# Minibinder design against the DsbD N-terminal domain

The target is a Betaproteobacteria protein containing the N-terminal domain of the thiol:disulfide interchange protein DsbD.

Target sequence: MKRLFTLLVVCCFSQAGANNLSNSNAEAFYRLSGKLIERNKLVLTYNIDHCCYIYKRSLSFNSLVAGAEISNVIFPTALQHKDEFFGDVEVYRGKLVIKMDVEISQAHQKLGALKLAAKHQGCSDEGICFLPEDNILSFSFLPGLD

Starting binder sequence: QELREIMVIYRRRRSRLMRMLYALEMQLEAKRNNPGGEEERRKLIKQLRRLIRQLAELDKEMIRAARAA

All structures and effects on binding described here are computed predictions, not measurements.

## The two binder helices

Step 1 makes the binder edits R19->Q, A23->L and L51->Y, which are predicted to weaken affinity greatly. In the starting design, R19 on helix 1 forms a salt bridge with target D49, hydrogen-bonds to the E27 backbone and lies against F29. A23 touches target F29 and F130, while L51 on helix 2 meets I128. The variant has no reliable placement, so lost charge and crowding are only possible causes.

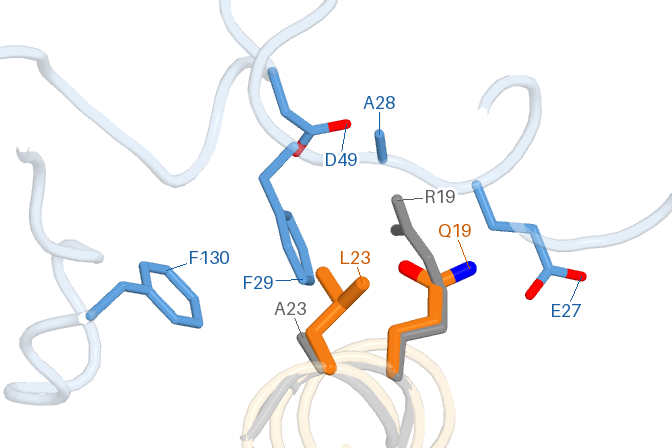
R19->Q and A23->L near target E27, F29, D49 and F130, with old side chains gray, new ones orange and target residues blue. In every panel, a dashed line is a polar contact in that particular model; the discussion ignores those that don't recur across predictions.

Step 2 tries R19->A, L44->F and Q47->I, and predicted affinity is lower than for the incumbent, still the starting design. Alanine cannot make R19's polar contacts, isoleucine cannot replace Q47's hydrogen bond to the target's C129 backbone, and phenylalanine adds bulk where L44 meets target L131. The model again finds no convincing arrangement.

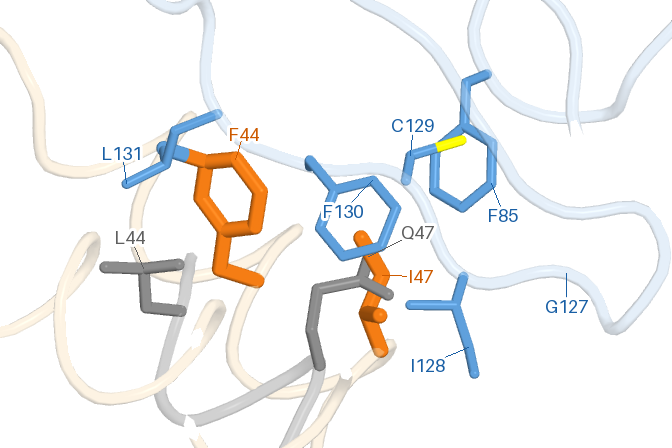
Q47->I and L44->F near target C129, F130 and L131.

Step 3, with Q27->F and R50->K, probably gives a worse binder. Q27 rests on target F130 and L131 and hydrogen-bonds to the L131 backbone, which a phenyl ring cannot do. R50 pairs with target E84 and contacts G127 and I128, and lysine keeps its charge. The variant's position is too uncertain to show which contacts survive.

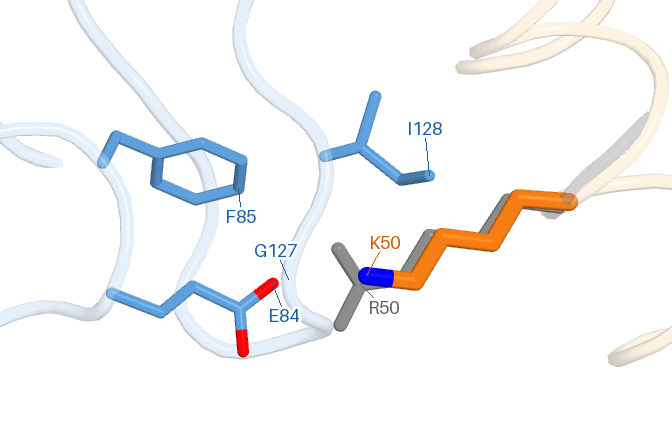
R50->K on the earlier design's pose, near target E84, G127 and I128.

## Around target L131 and the neighboring strand

Step 4 combines L17->M, N34->D and E40->D, a set predicted to be strongly favorable for binding. Binder position 17 loses its contact with target E126, and loop position 34 has no steady contact before or after. D40 touches target L131 as E40 did, and binder K43 now joins it. These small changes do not explain so large a gain. The variant becomes the incumbent, and all three edits carry forward.

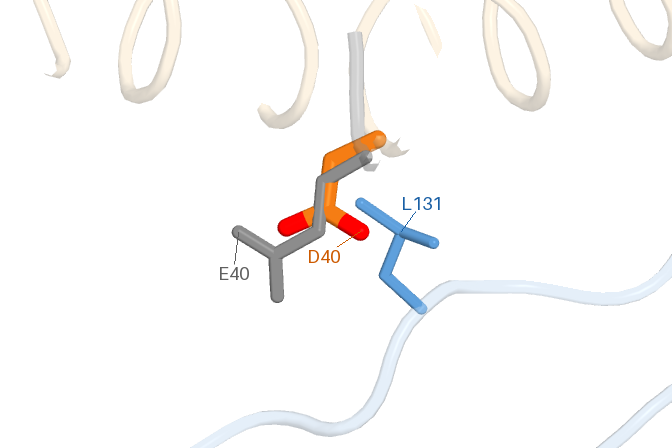
E40->D beside target L131.

In step 5, with R19->H and R50->L, the complex is expected to form less readily. H19 still lies against target F29 but loses the bonds to E27 and D49. L50 keeps target I128 while giving up the E84 salt bridge and G127 hydrogen bond. The binder shifts, and its K43 leaves target L131. The long arginines may help hold it in register.

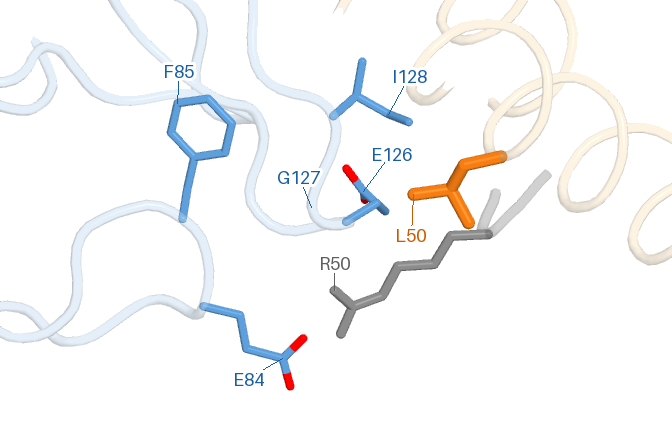
R50->L near target E84, G127 and I128.

Step 6 brings Q27->M, D40->E and Q47->L, and engagement with the target likely fades sharply. Position 40, beside target L131, simply reverts. The other edits remove the amides that hydrogen-bond to the target backbone at L131 and C129. That loss is a plausible cause, though no dependable model of the complex emerges to confirm it.

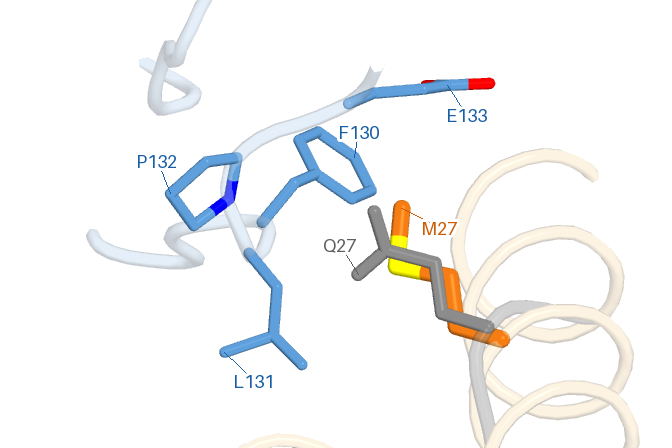
Q27->M on the earlier design's pose, near target F130 and L131.

Step 7 pairs K43->F with R50->K, and predicted affinity improves greatly. K43 touched only target L131, whereas F43 covers both C129 and L131, a nonpolar patch that plausibly suits an aromatic ring. K50 retains the salt bridge to target E84, the G127 hydrogen bond and the I128 contact. Binder R19, Q47 and Q54 gain packing against target E27, C129 and I128 respectively, while binder L24 leaves I128.

Both edits enter the new incumbent. Neither is tested alone, but K50's presence here hints that Q27->F was the problem in step 3.

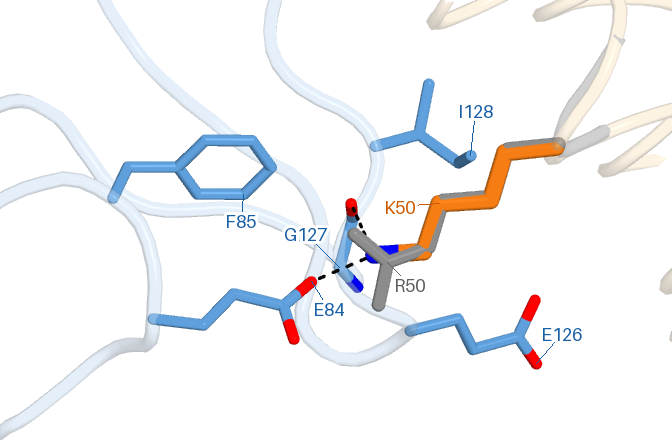
R50->K, with the old binder laid onto the new pose, near target E84, G127 and I128.

Step 8 tests L21->F, Q27->M and D40->Y, with predicted affinity far below the incumbent's. Position 21 makes no steady contact either way, and Y40 stays on target L131. M27 touches target A26, F130 and E133 but loses L131 and its backbone hydrogen bond. Binder R19 also loses its hydrogen bond and packing with target E27, and Q47 its packing on C129. The common thread with steps 3 and 6 is removal of the Q27 amide.

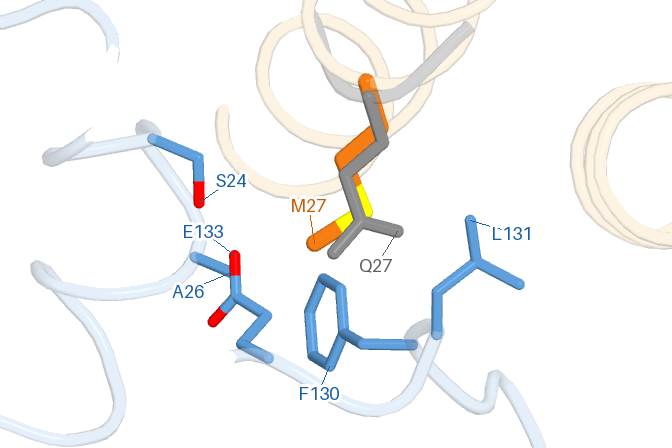
Q27->M, with the old binder laid onto the new pose, near target A26, F130, L131 and E133.

Step 9, with L44->Y and K50->A, probably yields a worse binder. Y44 adds contact with target F130 and hydrogen-bonds to the L131 backbone, while binder Q27 loses its hold on L131. A50 only grazes target I128 and cannot reach E84 or G127. The binder moves, and R19's hydrogen bond to target E27 breaks. Tyrosine may be displacing Q27, and new packing by binder L24 and F43 evidently does not compensate.

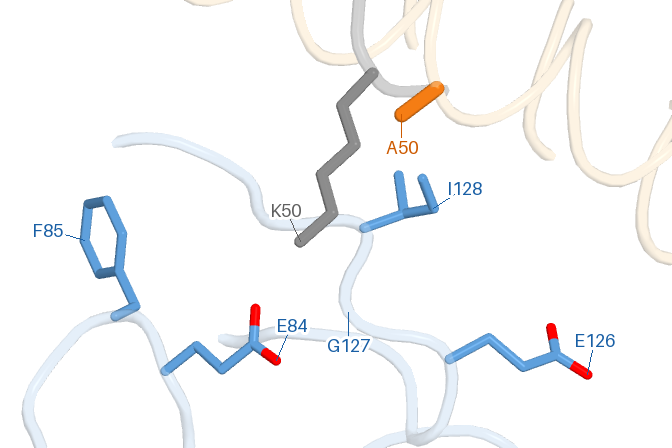
K50->A near target E84, G127 and I128.

## The interface rim and target E126

Step 10 makes K31->A and E57->Q, which are predicted to be neutral for binding. A31 gives up the lysine's contact with target L131, and position 57 has no steady partner in either form. Binder F43 picks up target F85. K31 seems dispensable, perhaps because other side chains already surround L131. The incumbent stays.

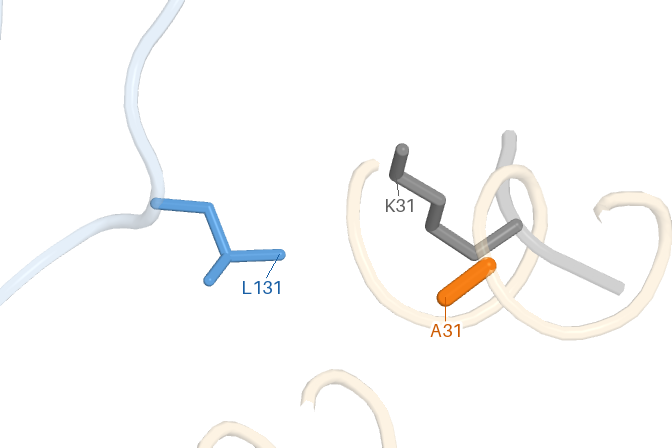
K31->A beside target L131.

In step 11, with M18->L, Y22->S and Q54->I, the complex is expected to form about as readily. Position 18 remains without a steady contact, and shortening Y22 removes its contact with the target's S22. I54 keeps target I128 but cannot hydrogen-bond to the E126 backbone. Binder M17 gains target E126, and F43 gains F85. The lost contacts appear minor or replaceable, and the edits are not kept.

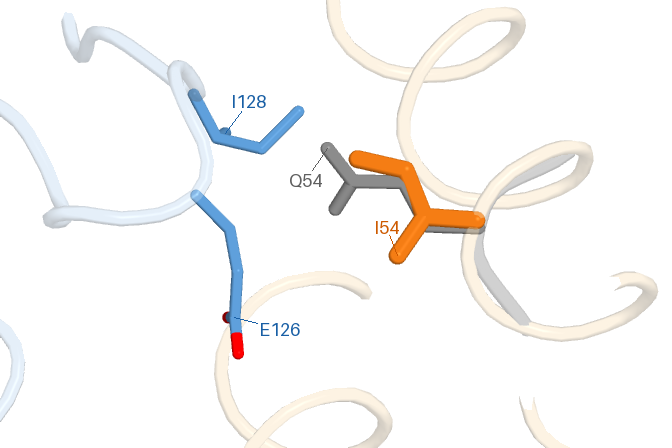
Q54->I, with the old binder laid onto the new pose, near target E126 and I128.

Step 12 introduces M20->Y, Q47->W and Q54->Y, and engagement likely drops steeply. Y20 keeps methionine's contacts with target F29, C51 and S124, adding I128 and a hydrogen bond to E126. W47 trades the hydrogen bond to target C129 for packing on F85, G127 and I128. Y54 loses target E126 and I128, and binder K50 is cut off from E84, G127 and I128. The large rings seem to crowd out the polar network of helix 2.

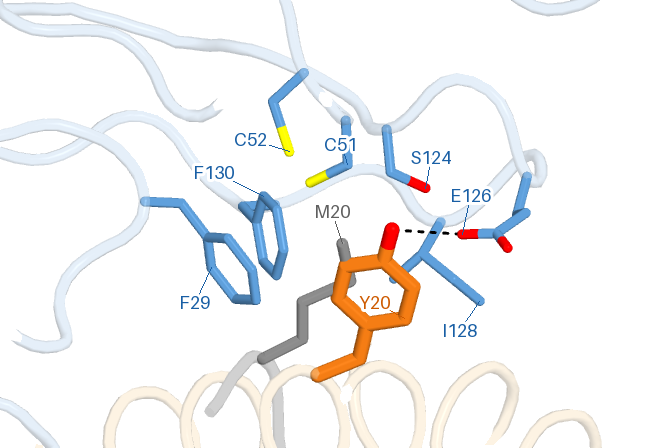
M20->Y among target F29, C51, S124, E126 and I128.

Step 13 applies R13->S, E39->K and I52->A, which leave predicted affinity about as it is. None of these positions has a steady target contact before or after, as R13's salt bridge to target E126 in the starting design is already absent from the incumbent. Binder F43 again touches target F85, and the incumbent stands.

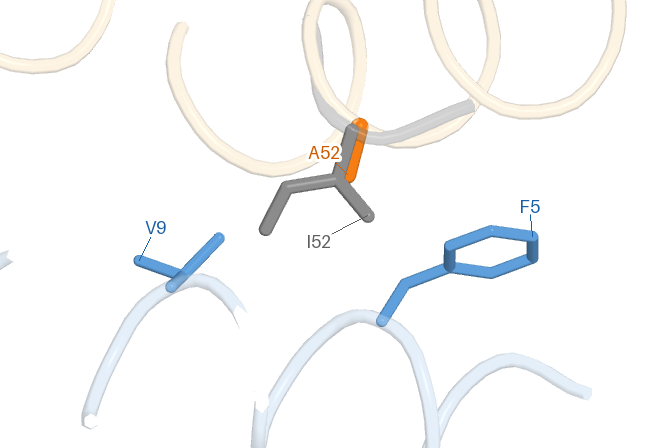
I52->A, with the old binder laid onto the new pose and target F5 and V9 drawn.

## Charged positions and the target's F29 and C51 patch

Step 14 tries E25->K and D40->E, and predicted affinity is similar to the incumbent's. Position 25 has no steady partner, E40 touches target L131 just as D40 does, and binder F43 adds target F85. Either acid seems acceptable at 40 in this background, which argues against blaming the reversion in step 6. Neither edit carries forward.

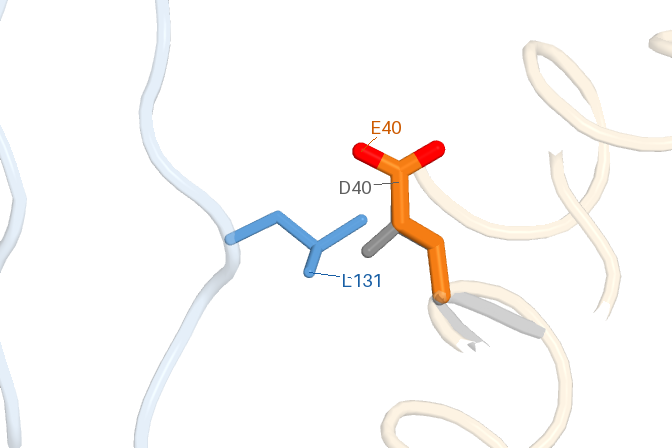
D40->E, with the old binder laid onto the new pose, beside target L131.

Step 15, with E25->K, K50->E and D59->L, is probably a neutral change. Positions 25 and 59 stay clear of the interface. E50 keeps target I128 but loses the E84 salt bridge and G127 hydrogen bond. Binder Q54 loses packing on target I128, and F43 gains F85. Since even charge reversal is tolerated, the salt bridge looks optional, and the losses in steps 5 and 9 may owe more to the accompanying edits. The incumbent is retained.

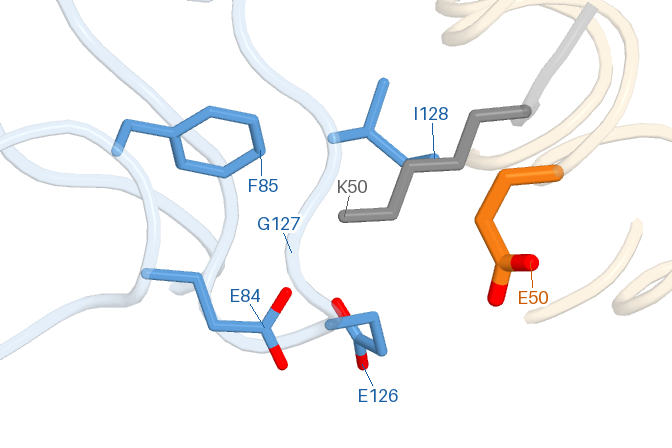
K50->E near target E84, G127 and I128.

Step 16 makes R16->W, A23->V and A56->V, a set predicted to be unfavorable for binding. R16 lies across target F29 and C51 and forms a salt bridge with E126, whereas W16 touches only H50. V23 meets target F29 and F130 more fully than alanine, position 56 makes no steady contact, and binder R19 loses packing on target E27. Losing R16's contacts is a plausible cause, though valine may also crowd the interface.

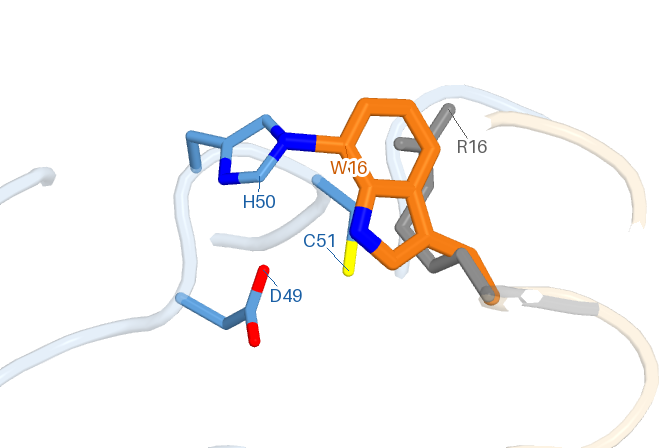
R16->W near target D49, H50 and C51.

## The whole interface

The best design is the incumbent from step 7, carrying L17->M, N34->D, E40->D, K43->F and R50->K. It is predicted to bind far better than the starting design, with a confidently modelled interface.

Final binder sequence: QELREIMVIYRRRRSRMMRMLYALEMQLEAKRNDPGGEEDRRFLIKQLRKLIRQLAELDKEMIRAARAA

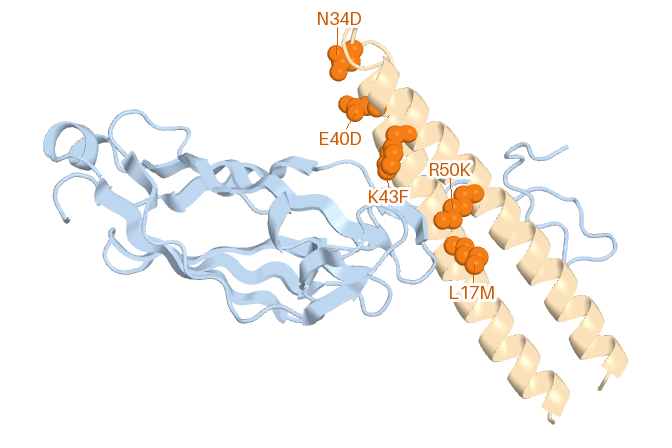
The final complex, with the target pale blue, the binder pale orange and side chains that differ from the start as orange spheres.

## What this target wants

The predictions favor a binder that covers the target's nonpolar patches while hydrogen-bonding to its exposed backbone. Because edits came in groups, individual preferences are inferred.

On helix 1, the models favor arginine at 16 and 19, lying against target F29 and pairing with E126 and E27 respectively. Methionine at 20 fits against target F29, C51 and S124, alanine suits 23, and L24 covers target F130. Glutamines at binder 27 and 47 bond to the target backbone at L131 and C129, and every variant replacing either is predicted to bind worse.

On helix 2, the predictions favor phenylalanine at 43 over target C129 and L131, with leucines at 44 and 51 against L131 and I128. Position 50 accepts lysine or glutamate, both of which reach target I128. Position 40 takes either acid, and binder 22, 31 and 54 have some latitude.

The changes to avoid are removing the helix 1 arginines at 16 and 19, making 27 or 47 nonpolar, and adding bulk at 20, 23, 44, 47 or 51. New contacts bring no predicted benefit in the variants that also disrupt these polar anchors.